# Swapping side chains in a minibinder against a sigma-70 region 2 protein

The target is an RNA polymerase sigma-70 region 2 domain-containing protein from Chitinophaga.

Target sequence: MQQAAVHIDDYLITERLIAGDHHAQEWVYDHYSPALYSIILQVVGDTHKAEDVLTRLFVQIFKTIRTYRDSGNTTLFGWMMRIAREMAVLEAVDTNDSDMGNEVVKADGSLIQRFSNRLPAQGRTIFHLCYYKGLPKEAVARILGIQTEEVTTQLREIMVQFRKFLGE

Starting binder: MDEEDFKKFFFEIFALLDIAFLFMDLLDDDDDDDDDDEEAAEDIQAIFEEVYRMFRKAMKKFGKKDYKHYEKKFRKKIKVLFFQ

Predicted starting complex, target first:
Amino acid sequence: MQQAAVHIDDYLITERLIAGDHHAQEWVYDHYSPALYSIILQVVGDTHKAEDVLTRLFVQIFKTIRTYRDSGNTTLFGWMMRIAREMAVLEAVDTNDSDMGNEVVKADGSLIQRFSNRLPAQGRTIFHLCYYKGLPKEAVARILGIQTEEVTTQLREIMVQFRKFLGE
Amino acid sequence: MDEEDFKKFFFEIFALLDIAFLFMDLLDDDDDDDDDDEEAAEDIQAIFEEVYRMFRKAMKKFGKKDYKHYEKKFRKKIKVLFFQ
Repeated sequence: MQQAAVHIDDYLITERLIAGDHHAQEWVYDHYSPALYSIILQVVGDTHKAEDVLTRLFVQIFKTIRTYRDSGNTTLFGWMMRIAREMAVLEAVDTNDSDMGNEVVKADGSLIQRFSNRLPAQGRTIFHLCYYKGLPKEAVARILGIQTEEVTTQLREIMVQFRKFLGE
Repeated sequence: MDEEDFKKFFFEIFALLDIAFLFMDLLDDDDDDDDDDEEAAEDIQAIFEEVYRMFRKAMKKFGKKDYKHYEKKFRKKIKVLFFQ
């Protein structure tokens, strides 16, 4: 009951997006564009670039929504974040892309970046893969060469750190 | 504080909420056997309550212009946990 309502919303909105429902498209833009813009801005570091990427992002999302269900992402937002991150990295490529991605973290105005900076190196990587790339635990485990159980254990530790961060 | 600063802060609160949903999705899965715990559920609940507290604090400080609009968006997103 508690988490089922969130998944039901994703399922219903996805069906409407696949059908090309203009009201569903507007709802998705209104509800997700602020968070997606923040993610993009953290990568590109430039408000004009972030606005351009955001516009192209929603065109891409609505064009490729059918692929969401086969993507391995548990939530619609996770899938959209992955696309947003990928497009933002591409936009940043005309400067050193590894520098641009990491340099956004040093701008200390972002709460998510301040939280991420507190994590041990492997925990930060796990958090980034899950949050920014939208990868499921099994894919993260494969990338890092560790067991899925270990990823789950570290995610629980990250959650505890997140709770402490929010309470400060 | 200008409107752009307010929008950025509101967007960060929404992003924190989505991180809370990420933990709920990844840790409330029935894919491990050391979980059976009210403790994980309590931690997740506490995270949502704290994000809500931060949202209310931000609205109090910054949200005089379009306060009801942002509150409606936030409440809709967390309606499962906060029915008020």

All structures and binding effects here are computed predictions, not experimental measurements.

## L16F and M24I

Should I expect the binder swaps L16F and M24I to leave binding intact, or change it?

Result: Change it, for the worse, in the prediction. Binder L16 lies against target L111, F162 and L166. Phenylalanine also reaches target I112, and binder I24 grazes target T75, but the binder moves, perhaps to accommodate the ring. The starting design remains the baseline, the best so far, from which each mutant is made and against which it is judged.

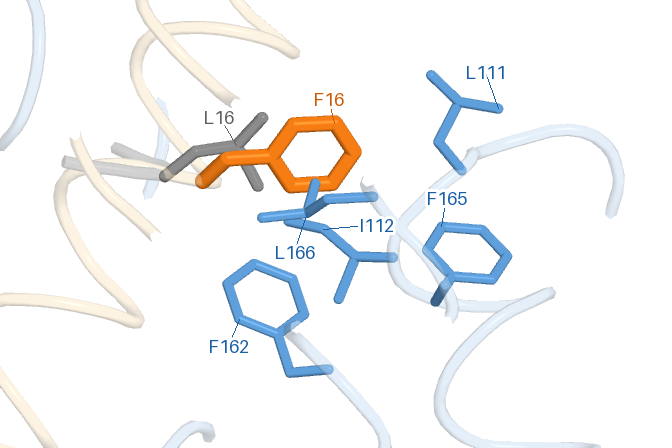
L16F beside target L111, I112, F162 and L166, with the old side chain gray, the new one orange and target residues blue. These views use one predicted model apiece and draw its polar contacts as dashes; the text follows the consensus of the predictions, so the two can differ.

## F23I and I47A

Can you explain what F23I and I47A do to binding?

Result: They impair predicted binding. Binder F23 rests against target I158, M159 and F162, whereas isoleucine meets target L155 and M159. Shrinking binder I47 gives up target M159, F162, R163 and L166, and the binder repositions. Both swaps probably leave this largely hydrophobic surface less well covered. The baseline stays.

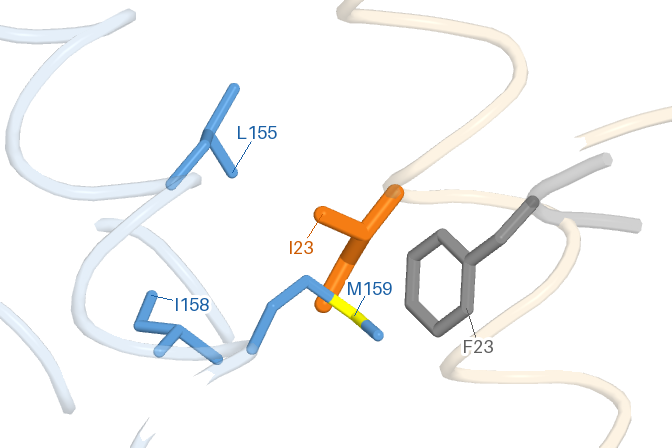
F23I near target L155, I158 and M159, with the old binder laid onto the new pose.

## A15F

What is your verdict on A15F: a help, a hindrance, or neither?

Result: A hindrance to modelled binding. Binder A15 touches target I112. Phenylalanine keeps that contact and adds target Q42, but the binder sits differently, suggesting too little room for a ring. Alanine is retained.

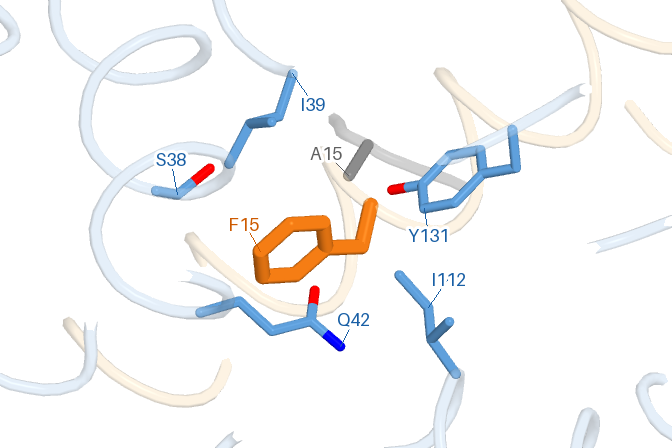
A15F among target S38, I39, Q42, I112 and Y131.

## L16K, L22F, M24I and K77Y

Should I expect L16K, L22F, M24I and K77Y to preserve binding, or change it?

Result: Change it, for the worse, as computed. Binder F22 adds target F127, binder I24 meets target T74, and binder Y77 reaches target H31 and Y32. However, binder K16 puts a charge among the hydrophobic target residues L111, F162 and L166, and in the altered pose binder E12 loses its hydrogen bond to the target L111 backbone. Either could outweigh the gains. None of the swaps is kept.

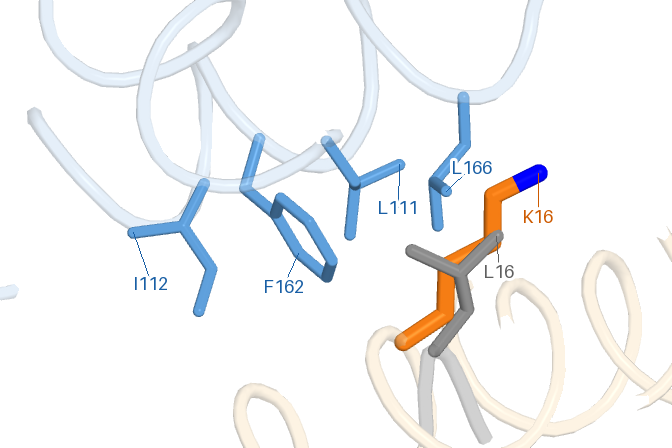
L16K beside target L111, I112, F162 and L166.

## F11K and F23L

What do F11K and F23L do to binding?

Result: They are predicted to impair it. At binder position 11, lysine loses the ring's contact with target P34. At position 23, leucine keeps target M159 and F162 but loses I158. The binder resettles and finds other contacts, which apparently do not make up for the missing rings. The baseline stands.

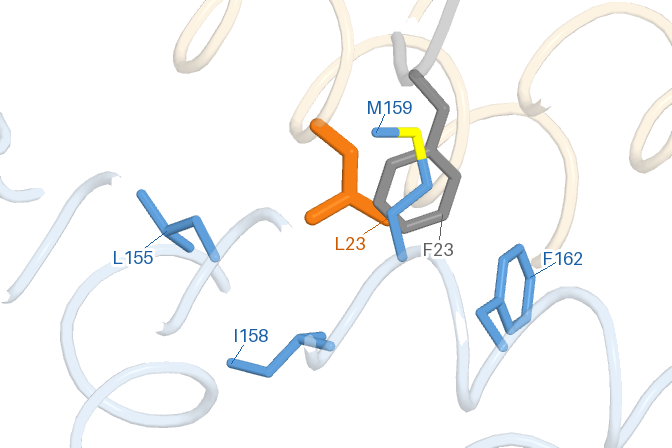
F23L beside target L155, I158, M159 and F162.

## E12D and R53M

Could you give me your verdict on E12D with R53M: a help, a hindrance, or neither?

Result: A predicted hindrance. Binder E12 touches target S110 and L111 and hydrogen-bonds to the latter's backbone. Aspartate, perhaps too short for that bond, keeps only the L111 contact, and the binder moves. Binder position 53 has no lasting target contact either way, making E12D the likelier cause. Both swaps are dropped.

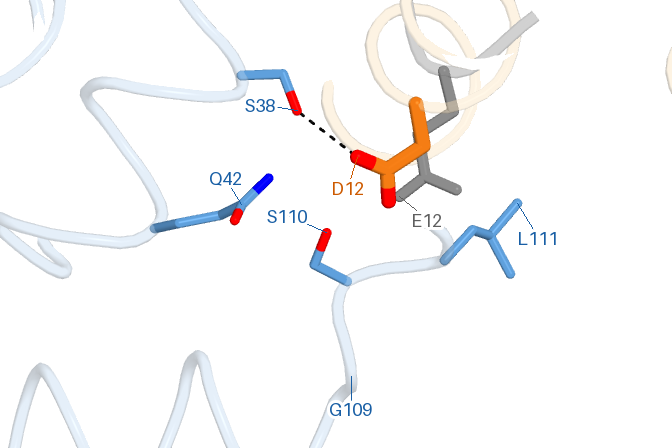
E12D near target S38, Q42, S110 and L111.

## F11E, F14Y, F23P and L27A

Should I expect F11E, F14Y, F23P and L27A to leave binding intact, or change it?

Result: Change it, greatly for the worse, in the prediction. The mutant cannot be placed reliably, so its contacts are unknown. The swaps remove binder side chains that covered target P34 and the target helix around M159, and proline may also disrupt the binder's first helix. The baseline is unchanged.

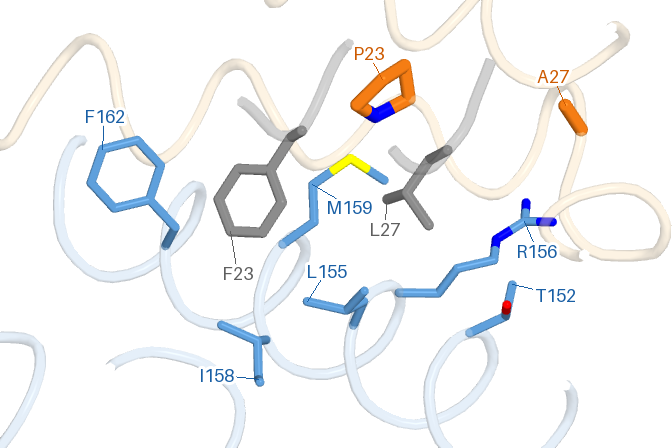
F23P and L27A laid onto the earlier design's pose, near target L155, R156, M159 and F162.

## F14Y and F23T

Can you explain how F14Y and F23T affect binding?

Result: They severely impair predicted binding. No trustworthy bound arrangement emerges. In the baseline, binder F14 has no persistent partner, while F23 covers target I158, M159 and F162. Trading that ring for small, polar threonine is the more plausible cause, though F14Y is never tested alone. Neither is carried forward.

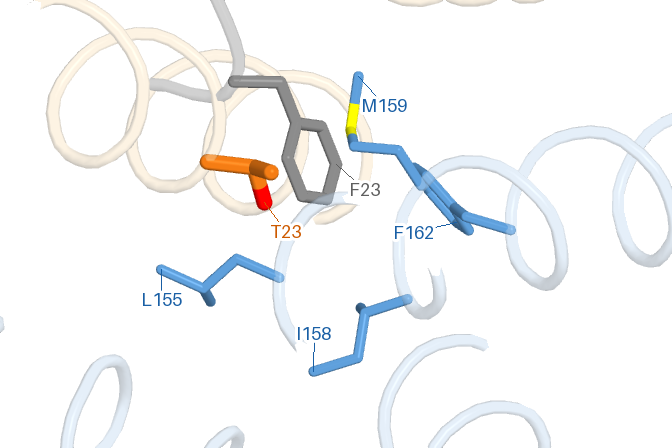
F23T with target L155, I158, M159 and F162.

## F21W and K79H

Are F21W and K79H a help, a hindrance, or neither for binding the target?

Result: A help, as modelled. Binder F21 has no stable contact, but the larger tryptophan reaches target T75, F77 and M81. As the binder adjusts, its F14 meets target P34, and its D18 touches target I39 and hydrogen-bonds to target S38. Binder position 79 stays unengaged, so tryptophan probably drives the gain. Both swaps enter the baseline.

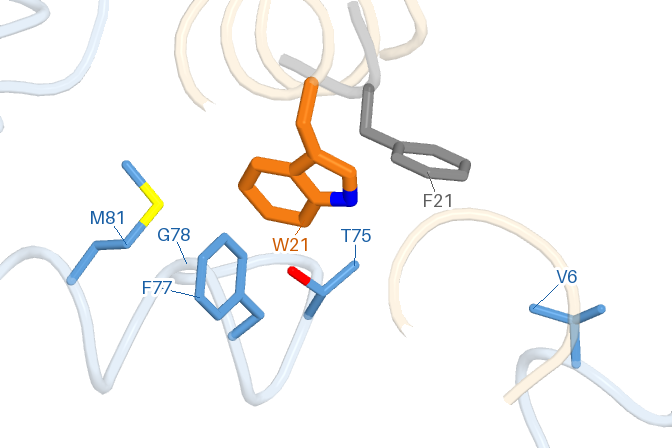
F21W beside target T75, F77, G78 and M81.

## D18I

Should I expect D18I to leave binding intact, or change it?

Result: Change it, for the better, by prediction. Binder position 18 gives up its hydrogen bond to target S38 and now nestles among target A35, I39, M81 and Y131. These mostly nonpolar surroundings seem to suit isoleucine better than a charge, which is costly to take out of water. Target S38 bonds instead to the binder backbone at F11 and A15. D18I joins the baseline.

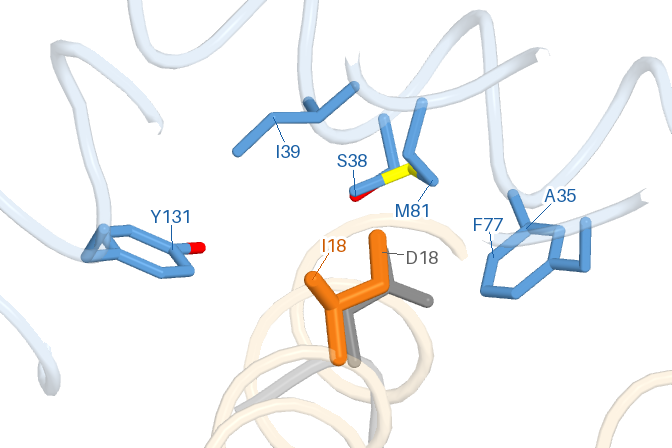
D18I among target A35, S38, I39, M81 and Y131.

## L16F alone

What does L16F by itself do to the binding of this baseline?

Result: It impairs computed binding. The ring keeps target F162 and L166 and adds L111 and I112. Elsewhere, binder A15 loses its backbone hydrogen bond to target Y131, and binder W21 loses target M81. Extra bulk here may disturb the fit along the helix. Leucine stays.

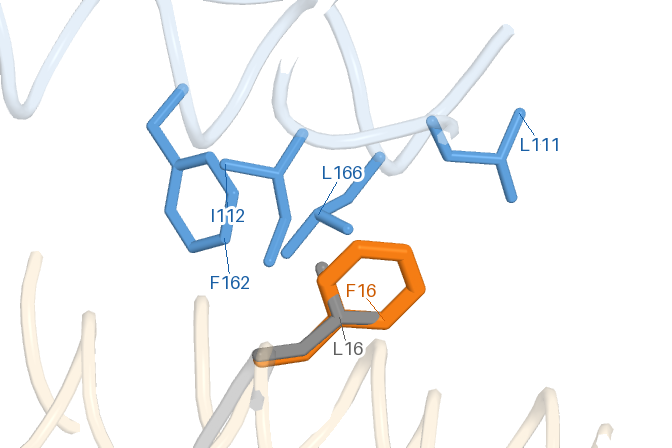
L16F among target L111, I112, F162 and L166.

## I19Q

What is your verdict on I19Q: a help, a hindrance, or neither?

Result: A major hindrance to predicted binding. Glutamine has the same target neighbors as isoleucine: I112, F127, Y131 and F162. Its amide is probably buried there without hydrogen-bond partners. Binder A15 and I18 also lose their links to target Y131. The mutant is set aside.

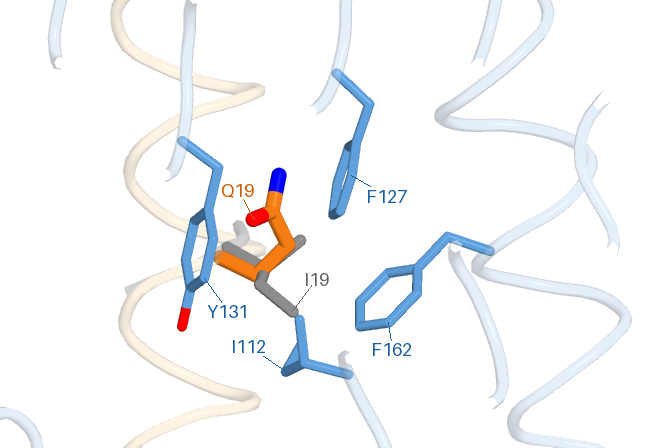
I19Q among target I112, F127, Y131 and F162.

## I19L, A40I, D43N and F83H

Should I expect I19L, A40I, D43N and F83H to preserve binding, or change it?

Result: Change it, for the better, as computed. Binder L19 keeps isoleucine's neighbors and adds target F115. Binder I40 rests on target R156 and M159, which alanine only brushed. Binder N43 replaces a salt bridge to target R163 with a hydrogen bond. Binder H83, unlike phenylalanine, engages target H7 and T75 and hydrogen-bonds to target D10. No single swap can be credited, and all four pass into the baseline.

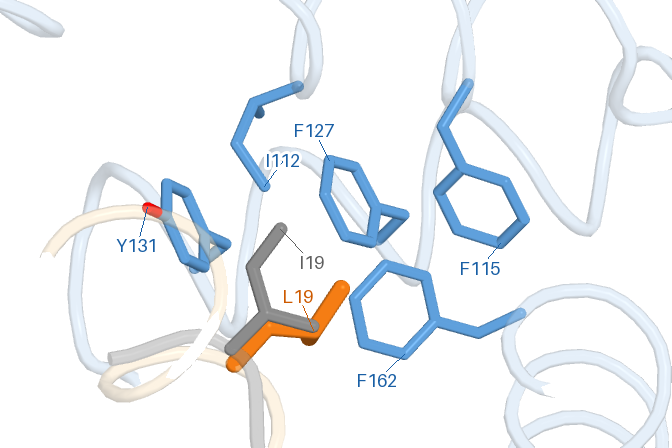
I19L among target I112, F115, F127, Y131 and F162.

## K73R

Can you explain what K73R does to binding?

Result: It leaves predicted binding about the same. Neither lysine nor arginine at this site in the binder's third helix holds a target contact, and the positive charge is conserved. The baseline keeps lysine.

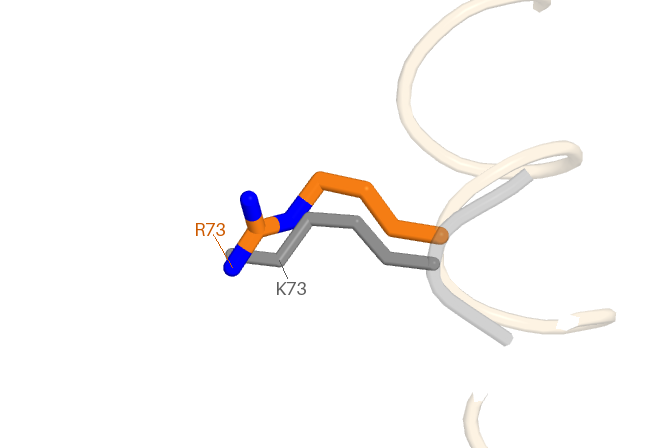
K73R, with no target residue close enough to be drawn.

## L22T and L26Y

Would you call L22T with L26Y a help, a hindrance, or neither?

Result: Neither, really, in the prediction. Binder position 22 trades packing against target C130 and Y131 for a hydrogen bond to target R85. Binder Y26 retains leucine's contacts and adds a hydrogen bond to the target L135 backbone. The effects may cancel, or both may be small. The baseline keeps both leucines.

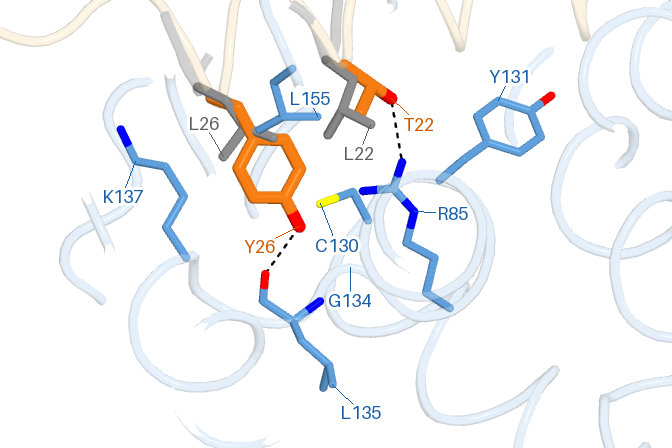
L26Y and L22T near target R85, C130, Y131, L135 and K137.

## F11T, W21Y, L26Y and H83N

Should I expect F11T, W21Y, L26Y and H83N to leave binding intact, or change it?

Result: Change it, for the worse, as modelled. Binder T11 loses target P34, Y37 and S38. Binder Y21 hydrogen-bonds to the target G78 backbone but loses target F77 and M81, while binder N83 keeps only target H7. Binder Y26 bonds to target L135 as it did when tolerated earlier, so the other swaps are likelier causes. The baseline holds.

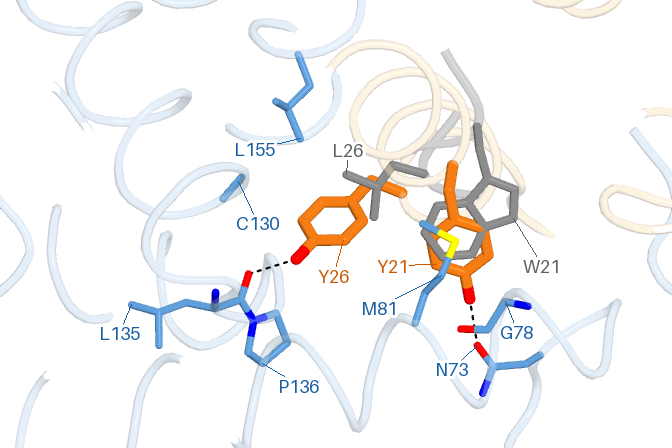
L26Y and W21Y near target G78, M81, C130, L135 and P136.

## What does this target want from a binder?

The best design overall carries D18I, I19L, F21W, A40I, D43N, K79H and F83H. It is predicted to bind far better than the start, with a confidently modelled interface.

Final binder: MDEEDFKKFFFEIFALLILAWLFMDLLDDDDDDDDDDEEIAENIQAIFEEVYRMFRKAMKKFGKKDYKHYEKKFRKKIHVLFHQ

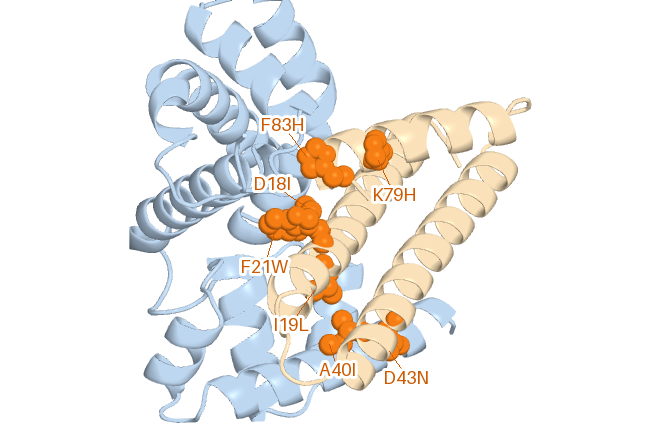
The final complex, with the target pale blue, the binder pale orange and side chains that differ from the start as orange spheres.

The predictions favor a hydrophobic face on the binder's first helix. Isoleucine suits position 18, against target A35, I39 and Y131, and an aliphatic residue such as leucine suits 19, among the target's aromatic rings. Around them, the favored binder has F11 against target P34, W21 against target F77 and M81, and F23 against target I158, M159 and F162, though the evidence for these rings comes from combined swaps.

Binder L22, L26 and L27 extend that face, with threonine at 22 and tyrosine at 26 tolerated together. On the second helix, I40, I44 and I47 cover the target from R156 to L166. Binder E12, N43 and H83 supply hydrogen bonds to target L111, R163 and D10, respectively.

The predictions argue against phenylalanine at binder positions 15 and 16, aspartate at 18 and especially glutamine at 19. Less directly, they disfavor a charge at 16 and smaller side chains at 11, 12, 21, 23 and 47. They favor matching size and polarity to each site over simply touching more of the target.